# Designing a nanobody against a TRASH domain-containing protein

The target is a TRASH domain-containing protein from the Terrabacteria group.

Target sequence: MGKTIALAVMAAFLAGGALAGPKDKSKPIAKLTEVTVCPMMGNKVVGQGGGTATFKNYRVHFCCSGCKPAFETLTAAEKERKIKIALKKQNKKS

Starting nanobody, numbered sequentially like the target: QVQLVESGGGLVQAGGSLRLSCAASGLTLSFYATGWFRQAPGKEREFVAAIIGFSNPKYADSVKGRFTISRDNSKNTQYLQMNSLKPEDTAVYYCAASDDYDGFEEEDAYYWGQGTQVTVSS

The two are predicted to dock like this:
Amino acid sequence: MGKTIALAVMAAFLAGGALAGPKDKSKPIAKLTEVTVCPMMGNKVVGQGGGTATFKNYRVHFCCSGCKPAFETLTAAEKERKIKIALKKQNKKS
Amino acid sequence: QVQLVESGGGLVQAGGSLRLSCAASGLTLSFYATGWFRQAPGKEREFVAAIIGFSNPKYADSVKGRFTISRDNSKNTQYLQMNSLKPEDTAVYYCAASDDYDGFEEEDAYYWGQGTQVTVSS
């Protein structure tokens, strides 16, 4: 019961040889929105950078190895606000 | 919900010192651009000091060498140490934070405290 959040994450990580978990393949996902400005530092991410994380419909790219762990400590509300700013910066550069 | 609460203001003689505090809830200060602004009666609000990213703190020219901004992440609190105070430092001081980690360029992304009065008598 107390591990519902972990099960959702574990289902995403268990996709390596197993069929989809209960929710991961029941709805087609057309496309994740790529966030290519690091939400923690505001820098454009070049190359592999510091990794990625999925949050809601976003794939978030990080400029450094410390940025991903920091992002993962944020509340959901904080993550949303940071992504909004990162997307604004990303779109201005296009 | 974001809340910034300033304290430590008061009346002080010229040449004296005060330390302002700003306790935050609803955001983790170390992941934001944070700082202090002030507004004297009849004047526009002006920048005082900020911690932006991992760079050295930024200061308005009028306070350089006299004011020091710092942050205690374990208490989610930032400070403004004000030394060598002058009557022209008299103002309401506001704690500020911005969702924009690079600074205070996005006006809609600011969070403000209620302010704390600093009065410097000659």
């Amino acid at each position: 019961m107390g591990k519902t959040i972990a099960l959702a994450v574990m289902a995403a990580f268990l996709a390596g040889g197993a069929l989809a978990g209960p929710k991961d393949k029941s709805k087609p996902i057309a496309k994740l929105t790529e966030v290519t400005v690091c939400p923690m530092m505001g820098n454009k991410v070049v190359g592999q950078g510091g990794g990625t994380a999925t949050f809601k419909n976003y794939r978030v790219h990080f400029c450094c190895s410390g940025c991903k762990p920091a992002f993962e400590t944020l509340t959901a509300a904080e993550k949303e606000r940071k992504i909004k700013i990162a997307l604004k910066k990303q779109n201005k550069k296009s | 919900q974001v809340q910034l609460v300033e304290s430590g203001g008061g009346l002080v003689q010229a040449g004296g010192s005060l330390r302002l505090s700003c306790a935050a809830s609803g955001l983790t200060l170390s992941f934001y651009a944070t700082g202090w602004f002030r507004q004297a009666p009849g004047k526009e609000r002006e920048f005082v000091a900020a911690i932006i990213g991992f760079s050295n703190p930024k200061y308005a020219d009028s306070v350089k060498g006299r004011f020091t901004i710092s942050r205690d992440n374990s208490k989610n609190t930032q400070y403004l140490q004000m030394n060598s105070l002058k009557p022209e430092d008299t103002a309401v001081y506001y704690c500020a934070a911005s969702d924009d980690y690079d600074g205070f360029e996005e006006e809609d992304a600011y969070y403000w405290g209620q302010g704390t009065q600093v009065t410097v008598s000659s």

Every structure and outcome here is a computed prediction, not a laboratory measurement.

## The CDR loops and the target surface

Problem: The first candidate changes nanobody threonine 28 to serine, phenylalanine 54 to tyrosine and tyrosine 101 to phenylalanine. Thr28 has no lasting contact, Phe54 rests on target Met41, and Tyr101 on Met40 and Met41. What happens?

Solution: Predicted affinity is essentially unchanged, so the starting design stays. Both new rings meet target Met41, and Phe101 trades Met40 for Gly42. These conservative replacements probably preserve similar packing.

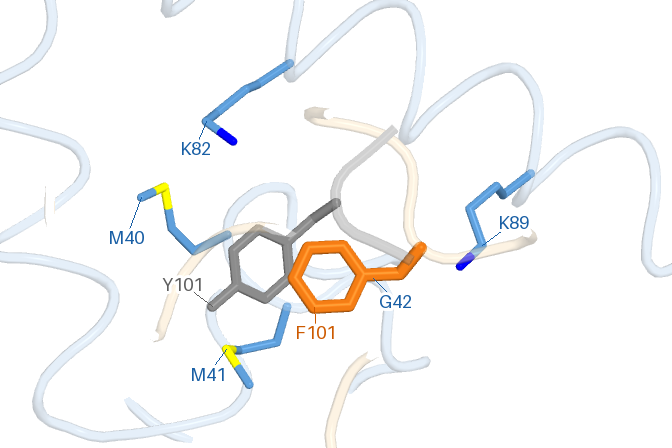
Tyrosine 101 to phenylalanine, old side chain gray and new orange, with target Met40, Met41 and Gly42 in blue. In every panel, a dashed line is a polar contact in that particular model; only those that persist from model to model count as bonds in the text.

Problem: Binder Gly26 and Leu27 graze target Glu78. What follows from glycine 26 to arginine, leucine 27 to proline and phenylalanine 54 to tyrosine, again beside target Met41?

Solution: Computed binding goes down, with no reliable pose, and the candidate is dropped. Tyr54 was tolerated before, so a distorted CDR1 backbone is the likelier cause.

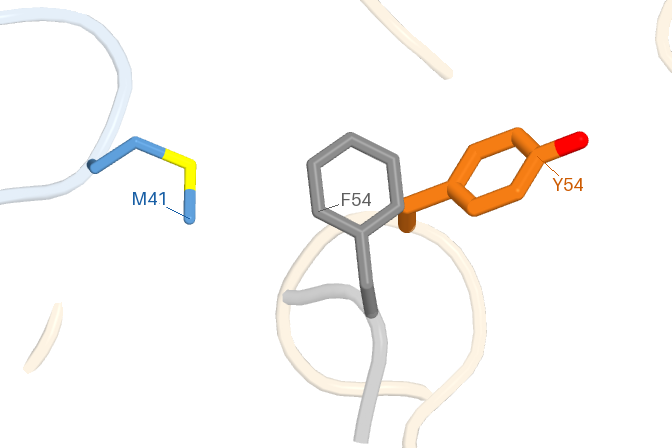
Phenylalanine 54 to tyrosine, overlaid on the earlier pose, with target Met41.

Problem: Binder Asp99, Asp102 and Glu106 form salt bridges with target Arg81, Lys89 and Lys92, respectively. How do aspartate 99 to glutamate, aspartate 102 to glutamate and glutamate 106 to arginine fare?

Solution: This candidate is predicted to bind more weakly and is set aside. Its placement is uncertain; longer acids may misalign the bridges, or arginine may repel target Lys92.

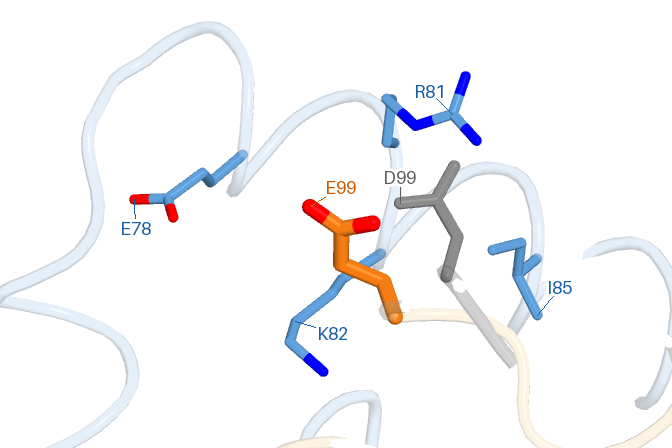
Aspartate 99 to glutamate, with target Glu78, Arg81, Lys82 and Ile85.

Problem: Binder Phe54 lies against target Met41. What does phenylalanine 54 to lysine do alone?

Solution: Predicted affinity is higher, making this the best design so far. Lys54 holds no steady contact. Binder Tyr111 gains packing and a hydrogen bond with target Glu78, while Phe31 and Tyr32 each lose a hydrogen bond. These shifts do not clearly explain the gain.

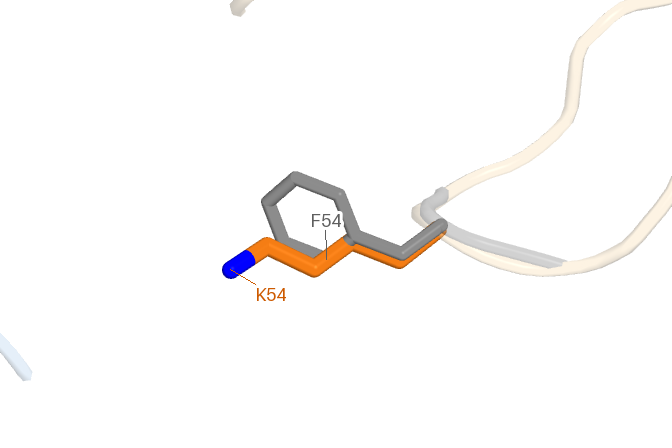
Phenylalanine 54 to lysine, with the old binder overlaid on the new pose.

## The target's charged helical face

Problem: Binder Asp100 packs against target Ile85 and pairs with Lys89. What is the effect of aspartate 100 to serine?

Solution: The replacement is predicted to diminish binding sharply and is rejected. No dependable pose emerges. Serine is neutral, so the negative charge facing target Lys89 probably matters.

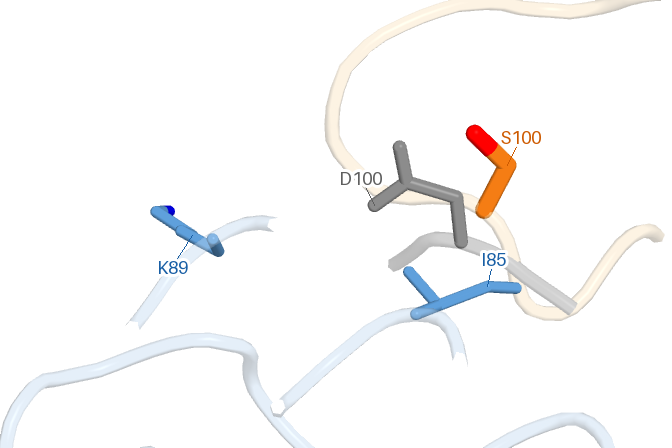
Aspartate 100 to serine, with target Ile85 and Lys89.

Problem: Binder Tyr32 leans on target Lys82, Tyr110 on Arg81, and Tyr111 hydrogen-bonds to Glu78 and Arg81. What comes of tyrosine 32 to phenylalanine, tyrosine 110 to leucine and tyrosine 111 to phenylalanine?

Solution: Computed binding goes far down, the pose is doubtful, and nothing is kept. Removing three hydroxyls probably suits this charged surface poorly, though no single replacement can be blamed.

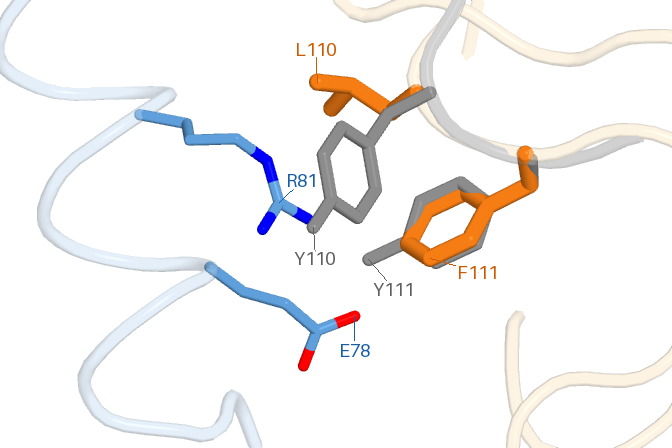
Tyrosine 111 to phenylalanine and tyrosine 110 to leucine, overlaid on the earlier pose, with target Glu78 and Arg81.

Problem: Binder Asp99 pairs with target Arg81, Asp102 pairs with Lys89, and Asp108 brushes Ile85. What about aspartate 99 to glycine, aspartate 102 to tyrosine and aspartate 108 to asparagine?

Solution: Predicted affinity is much lower, so the candidate is discarded. It has no trustworthy placement, plausibly because CDR3 loses three negative charges opposite a largely positive surface.

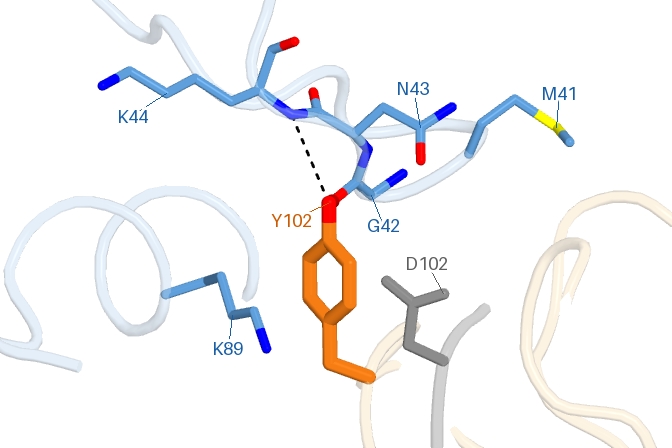
Aspartate 102 to tyrosine, with target Met41, Gly42, Asn43, Lys44 and Lys89.

Problem: Binder Tyr32 touches target Lys82, Tyr101 touches Met40 and Met41, and Tyr110 touches Arg81. How do tyrosine 32 to leucine, tyrosine 101 to glycine and tyrosine 110 to leucine perform?

Solution: The candidate is predicted to bind far more weakly and is abandoned. Its pose is unresolved; losing three rings likely removes too much packing surface.

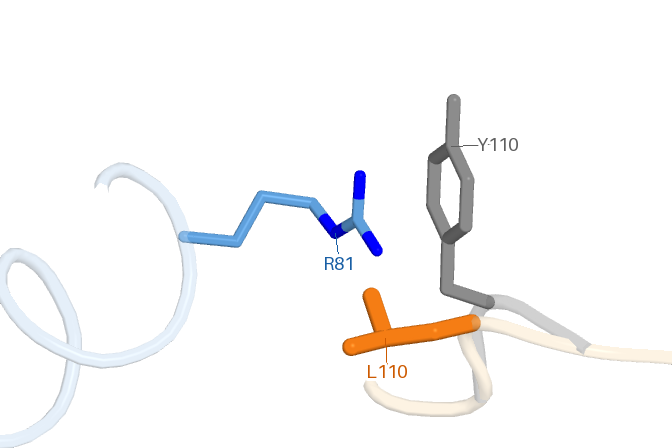
Tyrosine 110 to leucine, overlaid on the earlier pose, with target Arg81.

## The methionine loop and its surroundings

Problem: Binder Phe31 nestles against target Met40, Met41 and Ala70. What does phenylalanine 31 to isoleucine do?

Solution: Computed binding goes down steeply, without a convincing pose, and Phe31 stays. Isoleucine is also hydrophobic but probably cannot span this patch as a flat ring does.

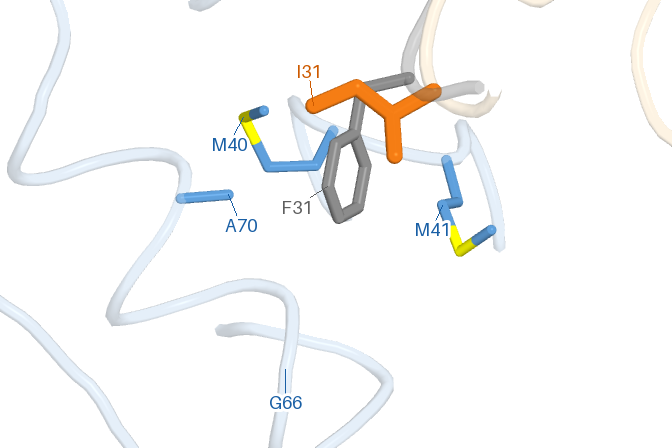
Phenylalanine 31 to isoleucine, overlaid on the earlier pose, with target Met40, Met41, Gly66 and Ala70.

Problem: Binder Gly103 makes no persistent target contact. What results from glycine 103 to serine?

Solution: It is predicted to boost binding and joins the best design so far. Ser103 also stays clear of the target, but binder Tyr32 gains packing and a hydrogen bond with target Glu78, and Asp99 approaches that like charge. Serine may act indirectly by restraining CDR3.

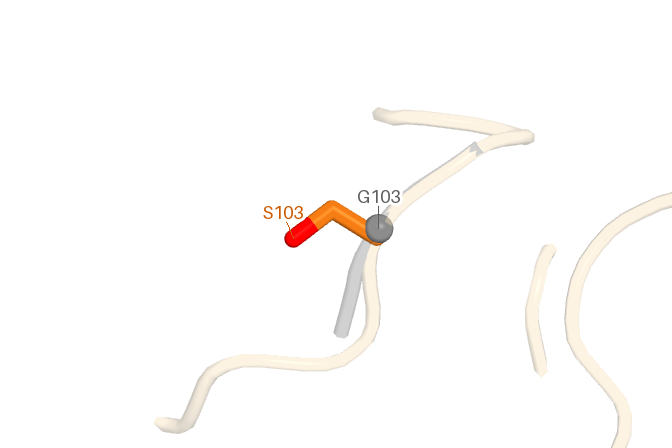
Glycine 103 to serine.

Problem: Binder Tyr32 engages target Glu78 and Lys82, Asp102 pairs with Lys89, and Tyr110 rests on Arg81. What follows from tyrosine 32 to histidine, aspartate 102 to alanine and tyrosine 110 to tryptophan?

Solution: Predicted affinity is far lower, and none is retained. The pose is unreliable; a lost salt bridge and two reshaped rings could all contribute.

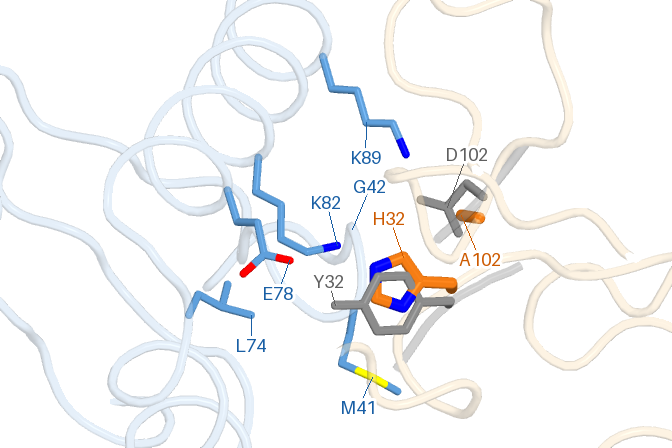
Tyrosine 32 to histidine and aspartate 102 to alanine, with target Glu78, Lys82 and Lys89.

Problem: Binder Ser30 and Ile52 lack steady contacts, while Tyr101 meets target Met41. How do serine 30 to methionine, isoleucine 52 to asparagine and tyrosine 101 to valine fare?

Solution: Computed binding goes up, and all three carry forward. Val101 still meets target Met41, Met30 grazes it, and Asn52 stays clear. Binder Lys54 now hydrogen-bonds to target Asn43 and the Met41 backbone, although Tyr32 lets go of Glu78. The loops may seat better, but credit cannot be divided.

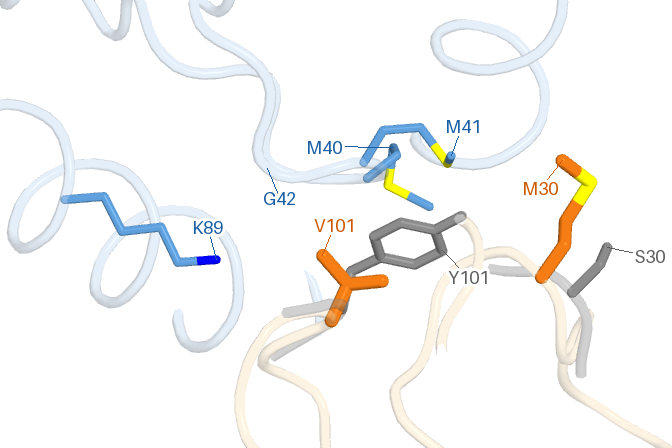
Tyrosine 101 to valine and serine 30 to methionine, with target Met40, Met41 and Gly42.

Problem: Binder Val101 sits on target Met41. What about valine 101 to methionine?

Solution: The candidate is predicted to bind more weakly, so valine stays. Met101 keeps the contact, but binder Tyr110 loses a hydrogen bond to target Arg81. Methionine's flexibility may support the loop less well.

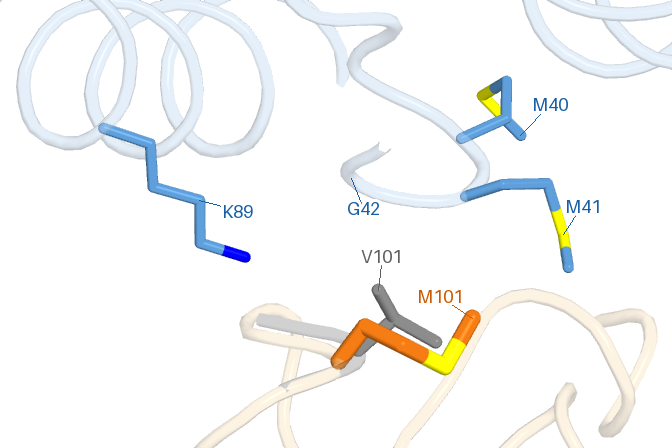
Valine 101 to methionine, with target Met40, Met41 and Gly42.

## The rim and core of the interface

Problem: Binder Thr28, Thr34 and Ser55 have no regular target contacts. What comes of threonine 28 to arginine, threonine 34 to methionine and serine 55 to glycine?

Solution: Predicted affinity is higher, giving a new best design so far. None touches the target steadily. Binder Asp108 gains packing on target Ile85 and Tyr111 on Glu78, while Tyr110 loses its Arg81 hydrogen bond. The benefit is probably indirect.

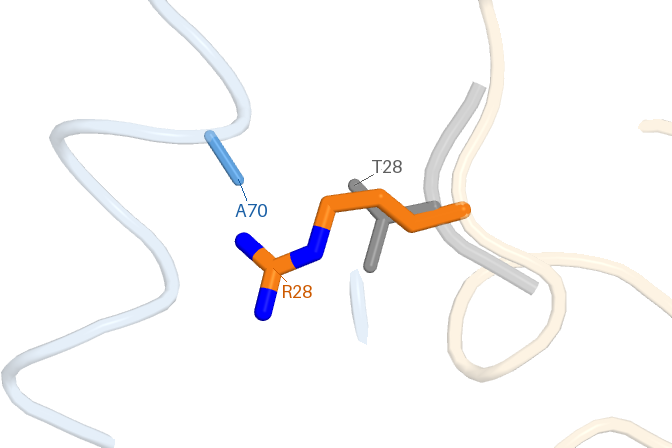
Threonine 28 to arginine, with target Ala70.

Problem: Binder Tyr32 hydrogen-bonds to target Glu78 and packs against it and Lys82. What does tyrosine 32 to lysine do?

Solution: Computed binding goes down heavily, and Tyr32 remains. Lys32 loses those contacts and sits near target Lys82, suggesting repulsion on top of lost packing.

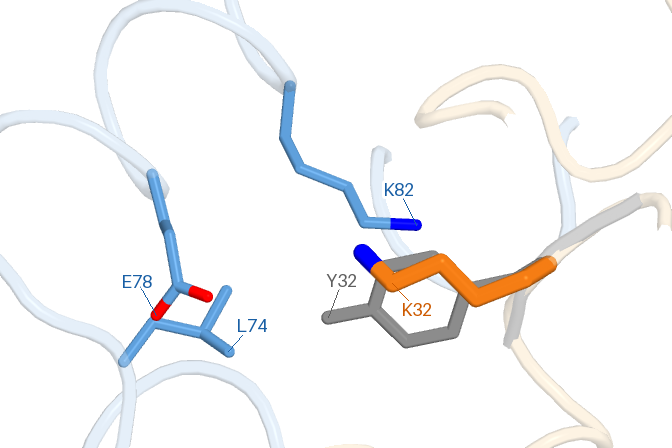
Tyrosine 32 to lysine, with target Leu74, Glu78 and Lys82.

Problem: Binder Leu29, Lys58 and Phe104 make no lasting target contacts. How do leucine 29 to isoleucine, lysine 58 to aspartate and phenylalanine 104 to leucine perform?

Solution: Predicted affinity holds about level, and they are not adopted. All remain out of steady contact. Binder Val101 gains target Met40 while CDR3 loses some packing elsewhere, perhaps balancing out.

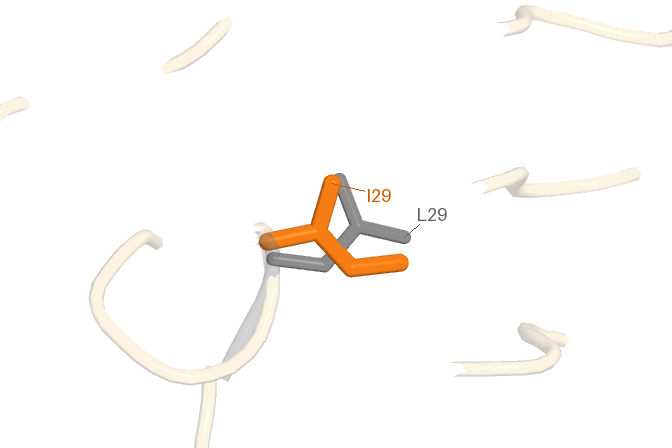
Leucine 29 to isoleucine.

Problem: Binder Arg28 has no steady partner, Lys54 bonds to target Met41 and Asn43, and Asp99 pairs with Arg81. What follows from arginine 28 to glutamate, lysine 54 to arginine and aspartate 99 to tryptophan?

Solution: Together they are predicted to diminish binding greatly and are rejected. Glu28 stays clear, Arg54 keeps both hydrogen bonds, and Trp99 packs broadly across the helical face. However, target Arg81 loses its salt bridge and its bond to binder Tyr111, which extra packing may not repay.

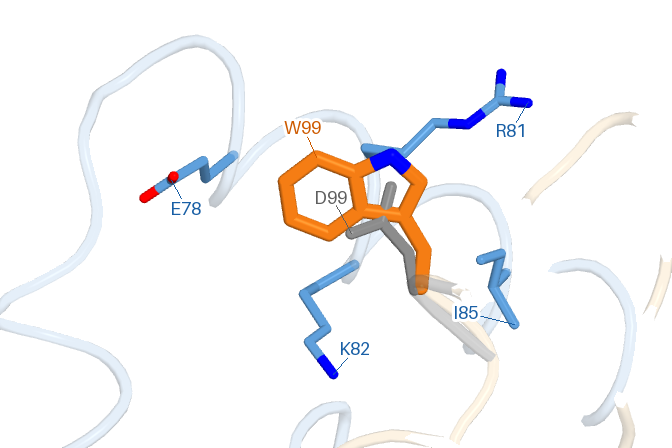
Aspartate 99 to tryptophan, with target Glu78, Arg81, Lys82 and Ile85.

Problem: Binder Phe31 covers target Met40, Met41 and Ala70, and its backbone bonds to Lys82. What about phenylalanine 31 to leucine?

Solution: Predicted affinity is much lower, so phenylalanine stays. Leu31 keeps the backbone bond but packs only on target Met40, and binder Asp108 gains a salt bridge to Lys88. Like isoleucine, leucine seems unable to fill the patch.

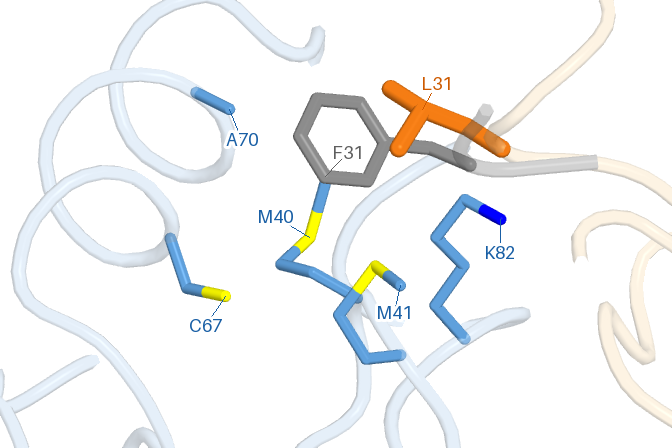
Phenylalanine 31 to leucine, with target Met40, Met41, Cys67, Ala70 and Lys82.

## What the target wants

The best design overall carries Arg28, Met30, Met34, Asn52, Lys54, Gly55, Val101 and Ser103. It is predicted to bind far more tightly than the start, with a confidently modelled interface.

Final sequence: QVQLVESGGGLVQAGGSLRLSCAASGLRLMFYAMGWFRQAPGKEREFVAAINGKGNPKYADSVKGRFTISRDNSKNTQYLQMNSLKPEDTAVYYCAASDDVDSFEEEDAYYWGQGTQVTVSS

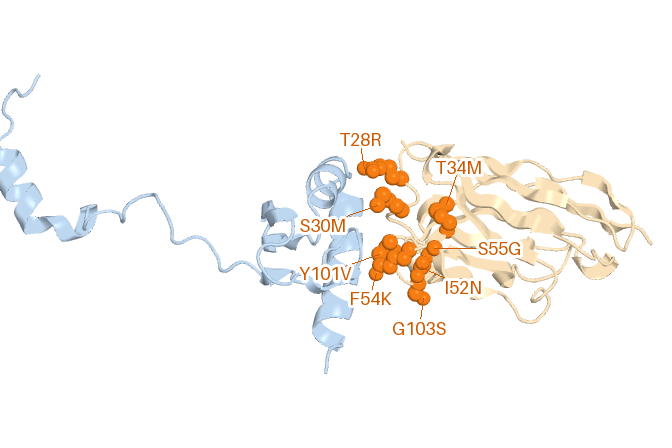
The final complex, target pale blue and binder pale orange, with changed side chains as orange spheres.

The predictions favor an aromatic Phe31 on the target's hydrophobic Met40, Met41 and Ala70, with binder Lys54 and a compact Val101 beside Met41. On the helical face, they favor binder Tyr32 against target Glu78 and Lys82, and Asp100 opposite Lys89. Binder Asp99, Asp102, Tyr110 and Tyr111 also look worth keeping for their contacts with target Glu78, Arg81 and Lys89, though they were only replaced in groups.

The predictions disfavor aliphatic residues at binder position 31, lysine at 32, methionine in place of Val101, and stripping CDR3 of its acids. The computed gains come from positions at or beyond the interface's edge, with the central rings and salt bridges preserved.